Designing a nanobody against a Halobacteriales response regulator

A phenylalanine in a proline-flanked loop marks the site on this target, a response regulator from unclassified Halobacteriales, possibly one domain of the full protein. Beside the loop runs a helix bearing both hydrophobic and charged side chains.

Target sequence: MASTDQTRVLLADDQAEIRLMLEAKFRQEGYEITAVEDGRECLDVLTDENTELPDLVILDVMMPRVDGFRALREIRETHELSIPVVMLTSRDQEEDTVRALDAGVTEYVTKPFSPRELIARLDRHL

Starting nanobody: QVQLVESGGGLVQAGGSLRLSCAASGRTSSIALIGWFRQAPGKERDIVAAILIDIGSTYYADSVKGRFTISRDNAKNTVYLQMNSLKPEDTAVYYCNAVYIDDDTDPIGESWGQGTQVTVSS

Computed backbone of the complex, before any changes:
Amino acid sequence: MASTDQTRVLLADDQAEIRLMLEAKFRQEGYEITAVEDGRECLDVLTDENTELPDLVILDVMMPRVDGFRALREIRETHELSIPVVMLTSRDQEEDTVRALDAGVTEYVTKPFSPRELIARLDRHL
Amino acid sequence: QVQLVESGGGLVQAGGSLRLSCAASGRTSSIALIGWFRQAPGKERDIVAAILIDIGSTYYADSVKGRFTISRDNAKNTVYLQMNSLKPEDTAVYYCNAVYIDDDTDPIGESWGQGTQVTVSS
């Protein structure tokens, strides 16, 4: 990646150990990352008028209170944001992929994934 | 591929101390993070502390900051949680967790121990 202003990533995932590890990995790769634990916190960050929008959002599908599909729908429909959204899922079923595409996901990634794979997929949308 | 065994739990009076151990075996060179979690009855499993192996930084939940210390002994592939000034609300089953990456092309993996009970009486 060429050295520029730091790319900002917002990550929502309810597994604290995964958040901590991904935060560290992304920072090593030069990203500015904010990690939150559910879809509600994700939406709160995106709608905070006092903060800059991230360049990309990573959403885990399965989260408490506001799941990834609900968060994606609010991002696209309620708040009309076109920010790239990559969704992470432990389920690899065609209907979930079609649902995500219909809802406006940028990319749908199945767990388990490698850090290199995730970063490469994100980079294509930045 | 990574196996974890917790030990050191038990019954202790409030104000007391315990030291939990998490012994790792298997492909331990691939471990990126070791964390301690706890689960009280009827509650979700919450992170308590973690250590990032390749960076060396530590994380503590606000509820334990200043009272608990995570450390490691690389020679024994063991991570410790020193728990001081224990309170009844620290009562829980404590679990060790490892997040591992063999190399950047392999999927992220994780392992959990079976847990060790900590009971703090008032």
């Amino acid at each position: 990646m060429a050295s520029t202003d730091q790319t900002r990533v917002l990550l929502a995932d309810d597994q604290a150990e995964i958040r901590l590890m991904l935060e560290a990995k992304f920072r090593q790769e030069g990203y500015e990352i904010t990690a939150v634990e559910d879809g509600r916190e994700c939406l709160d960050v995106l709608t905070d008028e006092n903060t800059e929008l991230p360049d990309l959002v990573i959403l885990d599908v399965m989260m408490p209170r506001v799941d990834g599909f609900r968060a994606l729908r609010e991002i696209r429909e309620t708040h009309e944001l076109s920010i790239p959204v990559v969704m992470l899922t432990s389920r690899d079923q065609e209907e979930d992929t079609v649902r995500a595409l219909d809802a406006g996901v940028t990319e749908y990634v199945t767990k388990p994934f490698s850090p290199r794979e995730l970063i490469a997929r994100l980079d294509r949308h930045l | 591929q990574v196996q974890l065994v917790e030990s050191g739990g038990g019954l202790v009076q409030a104000g007391g101390s315990l030291r939990l151990s998490c012994a790792a075996s298997g492909r331990t060179s691939s471990i990126a993070l070791i964390g301690w979690f706890r689960q009280a009855p009827g509650k979700e499993r919450d992170i308590v502390a973690a250590i990032l192996i390749d960076i060396g930084s530590t994380y503590y939940a606000d509820s334990v900051k200043g009272r608990f210390t995570i450390s490691r002994d690389n020679a024994k592939n063991t991570v410790y949680l020193q728990m001081n000034s224990l309170k009844p609300e620290d009562t829980a089953v404590y679990y060790c967790n490892a997040v591992y990456i063999d190399d950047d092309t392999d999927p992220i993996g994780e392992s959990w121990g079976q847990g060790t009970q900590v009971t703090v009486s008032s």

The structures here are models, so read every effect on binding as computed rather than measured. Numbering is sequential along each chain, not by an antibody scheme. All mutations are in the nanobody, and each variant is made from and compared with the parent, the best design so far.

1. Is the predicted effect of A50I with L52V on affinity positive, negative, or null? Strongly negative. In the parent's CDR2, A50 grazes target L20 and L52 rests on target A24. With both mutations, the nanobody cannot be placed reliably, so there are no new contacts to interpret, and neither mutation can be singled out.

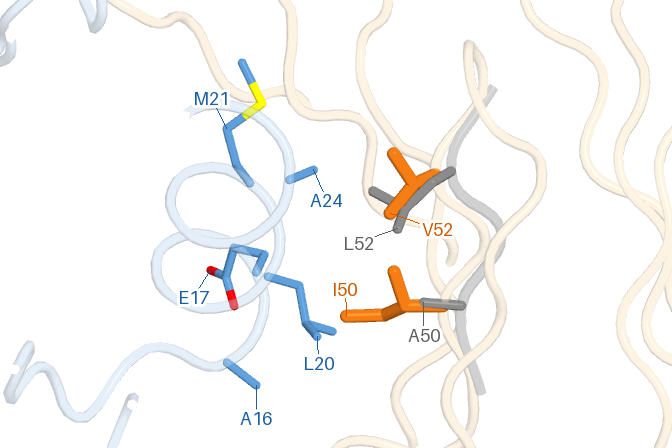
A50I and L52V near target L20, M21 and A24, with old side chains gray, new ones orange and target residues blue. In every panel, a dashed line is a polar contact in that particular model; a bond that most other predictions lack is treated as absent in the text.

2. Would the A50P variant be expected to bind more weakly than the parent, or more strongly? More weakly. Proline meets target L20 more fully than alanine does, and nanobody D54 gains a salt bridge to target K25. These gains do not explain the result; proline may strain the backbone here.

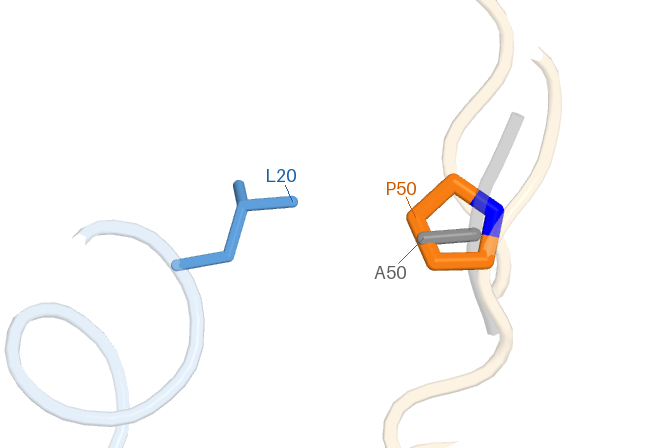
A50P beside target L20.

3. Should A32E be considered a downgrade in predicted binding? No, an upgrade. In CDR1, alanine only brushes target M21, whereas glutamate forms a salt bridge with target K25. Pairing opposite charges is the likely source of the gain. E32 is carried forward.

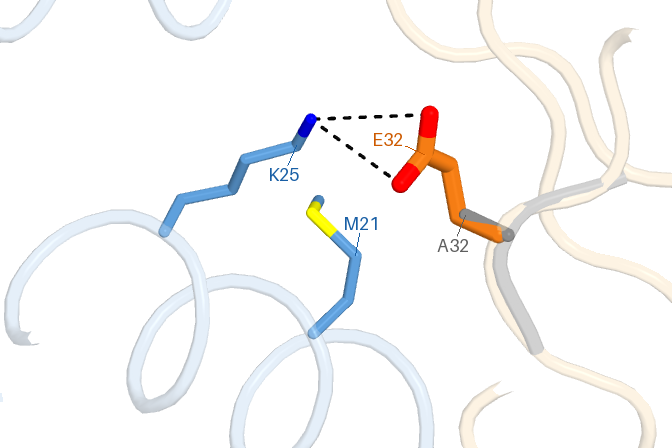
A32E with target M21 and K25.

4. Is the computed effect of P107G positive, negative, or null? Positive, and G107 joins the parent. This CDR3 proline lies against target P112 and F113, which glycine scarcely reaches, while nanobody V99 picks up target I18. Releasing proline's rigid backbone may let CDR3 settle better.

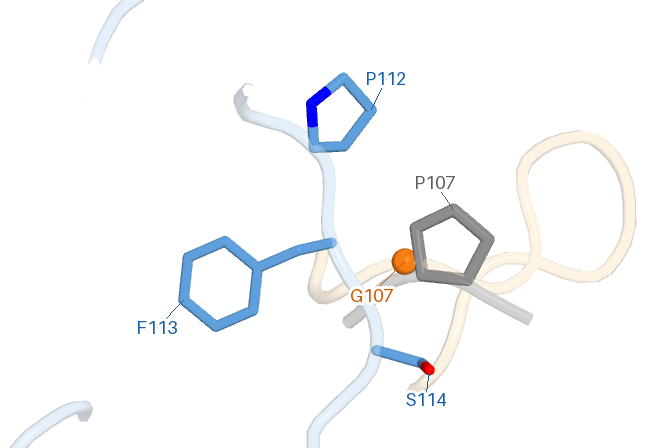
P107G beside target P112, F113 and S114.

5. Would the L52F variant bind more weakly or more strongly in the model? More weakly, most likely. Phenylalanine keeps leucine's contact with target A24 and adds target L20, but nanobody E110 loses target I18. The ring may fit this part of the helix less well, despite touching more of it.

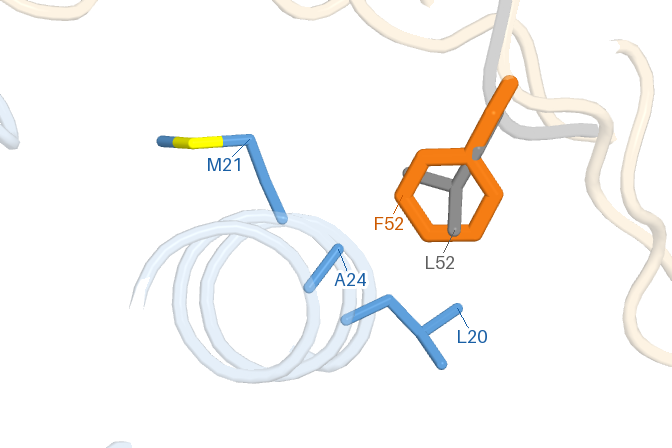
L52F with target L20, M21 and A24.

6. Does N97D with G107D count as a predicted downgrade? No, essentially a lateral move, and the parent stays. In CDR3, N97 hardly touches target E17, and aspartate puts a like charge near it. D107 restores packing on target P112 and F113 and hydrogen-bonds to the backbone of target S114. Repulsion and new contacts may cancel, though neither mutation is tested alone.

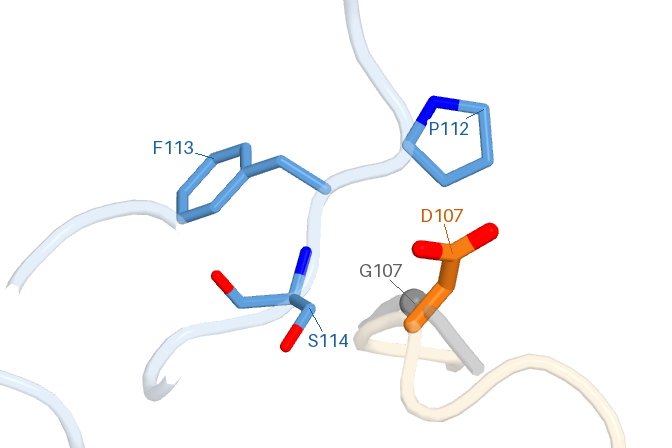
G107D beside target P112, F113 and S114.

7. Is the modeled effect of L33F with V99A positive, negative, or null? Negative, by a wide margin. In CDR1, phenylalanine adds target E17 to leucine's contact with target L20. In CDR3, valine covers target E17, I18 and M21, but alanine only skims M21. Lost hydrophobic packing is a plausible cause, although this pair alone cannot apportion the cost.

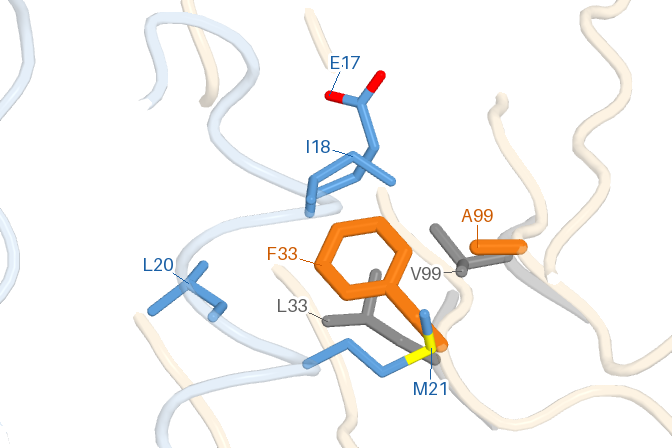
L33F and V99A with target E17, I18, L20 and M21.

8. Would L52E with I108V be predicted to weaken binding or strengthen it? Weaken it. Glutamate still sits on target A24. In CDR3, valine keeps isoleucine's contacts with target M21, F113 and P115, including the backbone hydrogen bond to F113. With the same partners retained, the cost could come from charge against a nonpolar surface, a smaller side chain at 108, or both.

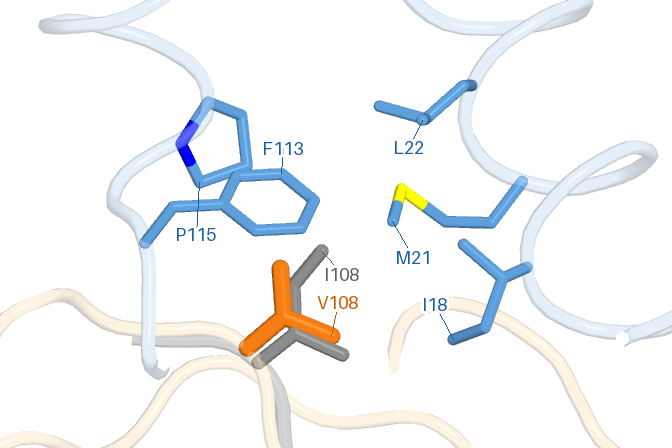
I108V with target M21, F113 and P115.

9. Should L33M with D106L be considered a downgrade in computed affinity? Yes. Methionine spreads beyond target L20 to E17 and M21, while CDR3 position 106 stays at the fringe of target F113 and S114. Nanobody V99 and E110 both lose target I18. The contacts do not reveal which mutation is responsible.

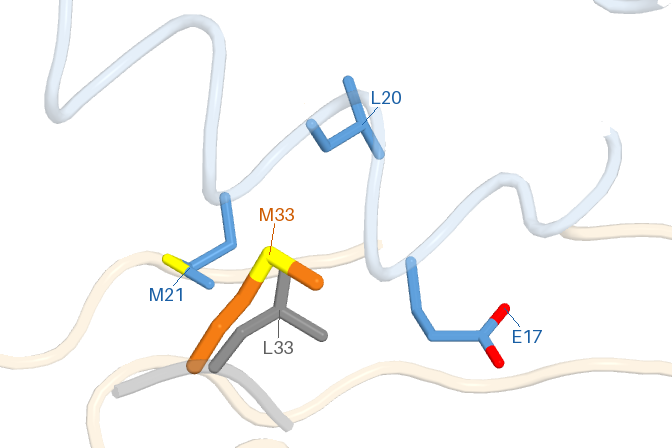
L33M with target E17, L20 and M21.

10. Is the predicted effect of L52F with I108L positive, negative, or null? Negative. F52 again reaches target L20 as well as A24, and L108 keeps the same target partners and backbone hydrogen bond as isoleucine. Since L52F is unfavorable alone, we can say only that I108L does not rescue it.

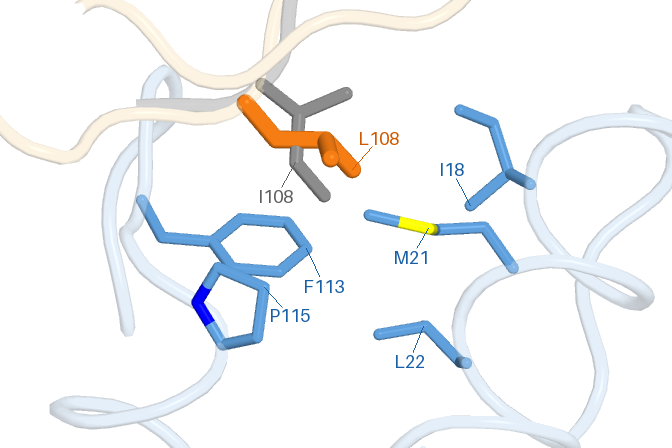
I108L with target M21, F113 and P115.

11. Would L33F alone be expected to bind more weakly than the parent, or more strongly? More weakly. The ring extends from target L20 to E17 and M21, and nanobody V99 loses M21, suggesting that the bulkier residue displaces its neighbor. The drop is smaller than in variant 7, so V99A probably adds a cost of its own there.

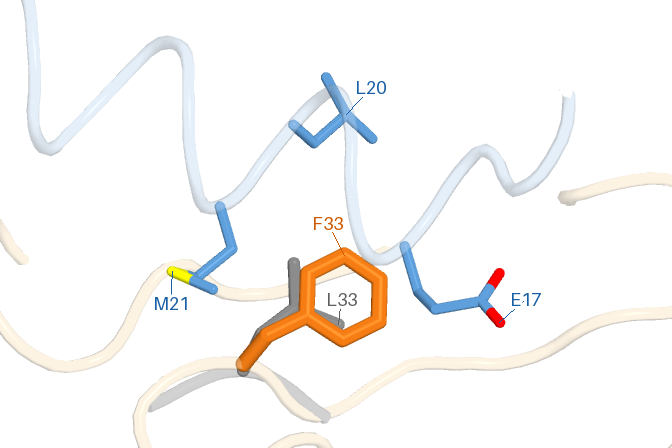
L33F with target E17, L20 and M21.

12. Is N97Y a downgrade in predicted binding? Yes, a large one. Tyrosine presses against target E17, which asparagine only approaches, and nanobody V99 and E110 lose target I18. Those losses also occur in variant 6 without a net penalty, so crowding by the ring is a likelier explanation.

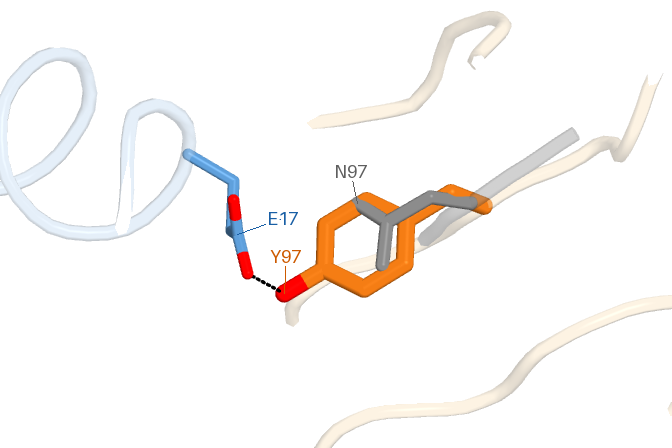
N97Y beside target E17.

13. Is the computed effect of L33I with I55T positive, negative, or null? Sharply negative. I33 keeps target L20 and adds M21, while threonine gives up the faint contact that I55 in CDR2 makes with target Q28. Such modest changes do not account for so large a drop, and either mutation could contribute.

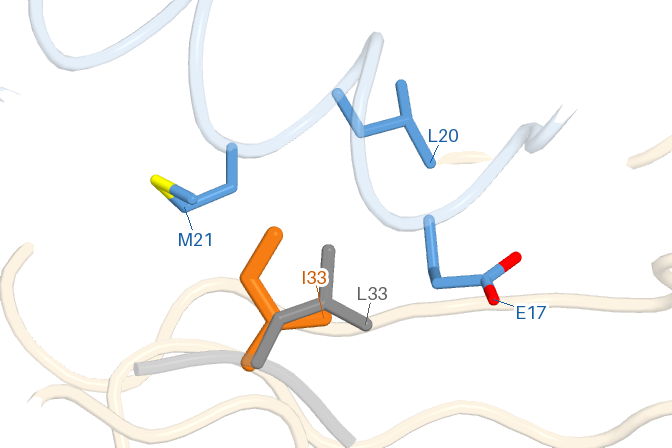
L33I with target E17, L20 and M21.

14. Would G107L with I108Y be predicted to weaken binding or strengthen it? Strengthen it, and both are carried forward. Leucine lies across target P112, F113 and S114, which glycine barely meets. Tyrosine keeps target M21, F113 and the backbone hydrogen bond, and trades P115 for I18, K111 and P112. Nanobody D106 also gains hydrogen bonds to target S114. Together, the mutations appear to fill the space between helix and loop more completely.

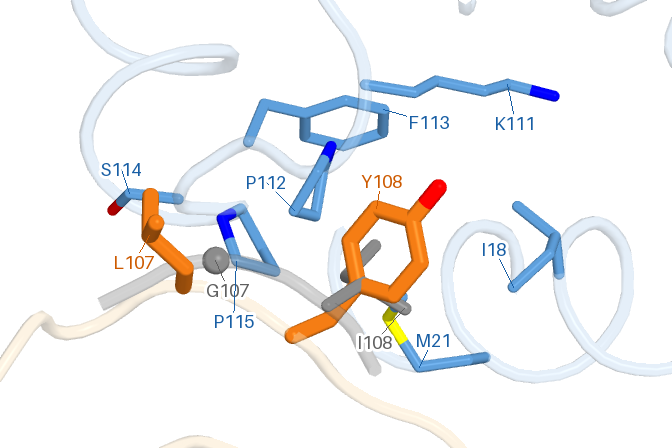
G107L and I108Y with target I18, M21, K111, P112, F113 and S114.

15. Should Y108Q be considered a downgrade in modeled affinity? Yes. Glutamine retains target I18, M21 and the backbone hydrogen bond to F113, but loses the packing on K111, P112 and F113. This suggests that tyrosine's broad ring contributes by bridging helix and loop.

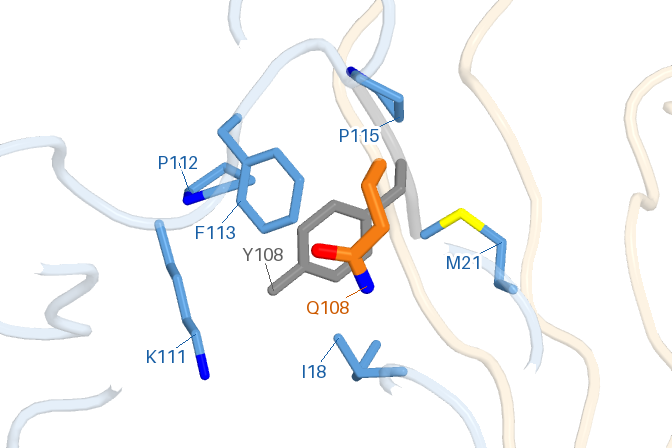
Y108Q with target I18, M21, K111, P112 and F113.

16. Is the predicted effect of E110M positive, negative, or null? Roughly null, so the parent stays. This CDR3 glutamate hydrogen-bonds to target Q15 but sits near the like charge of target E17. Methionine gives up the bond, removes the repulsion and packs against target E17 and I18, changes that seem to balance.

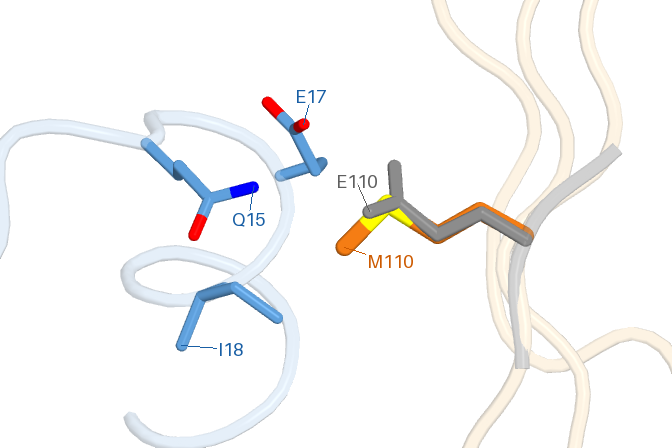
E110M with target Q15, E17 and I18.

The best design overall is variant 14, which differs from the start by A32E, P107L (by way of glycine) and I108Y. Its interface is modeled with confidence, and its predicted binding is much better than that of the starting nanobody.

Final nanobody: QVQLVESGGGLVQAGGSLRLSCAASGRTSSIELIGWFRQAPGKERDIVAAILIDIGSTYYADSVKGRFTISRDNAKNTVYLQMNSLKPEDTAVYYCNAVYIDDDTDLYGESWGQGTQVTVSS

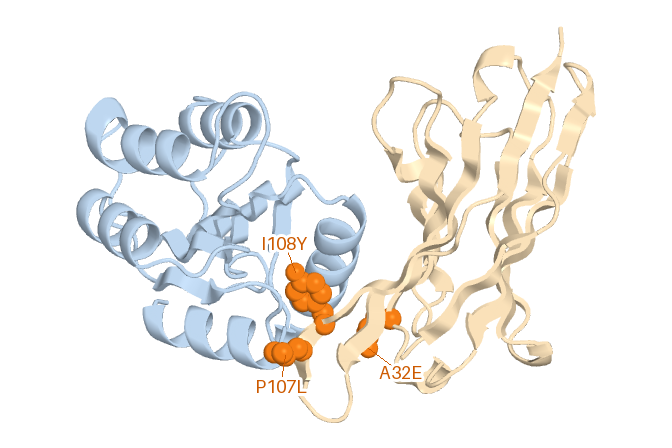
The whole final complex, with the target pale blue, the nanobody pale orange and side chains that differ from the start as orange spheres.

Against the target's loop, the predictions favor a large aromatic side chain at nanobody position 108, spanning target I18 and M21 on one side and K111 to F113 on the other, with a backbone hydrogen bond to F113. Beside it, leucine at 107 covers target P112 to S114, and nanobody D106 hydrogen-bonds to target S114 and pairs with target R116.

Along the helix, they favor an acidic side chain at nanobody position 32 for target K25, and medium-sized aliphatic residues on the hydrophobic face: nanobody L33 on target L20, L52 on A24, and V99 on E17 and M21. Nanobody F37, I47, Y59 and I101 complete the packing but are untested, and position 110 accepts either glutamate or methionine.

The predictions argue against aromatic rings at nanobody positions 33, 52 and 97, proline at 50 or 107, glutamine at 108 and, less directly, alanine at 99. Extra contacts alone are a poor guide: the models reward added bulk against the target's loop, but generally favor keeping the existing fit around target E17, L20 and A24.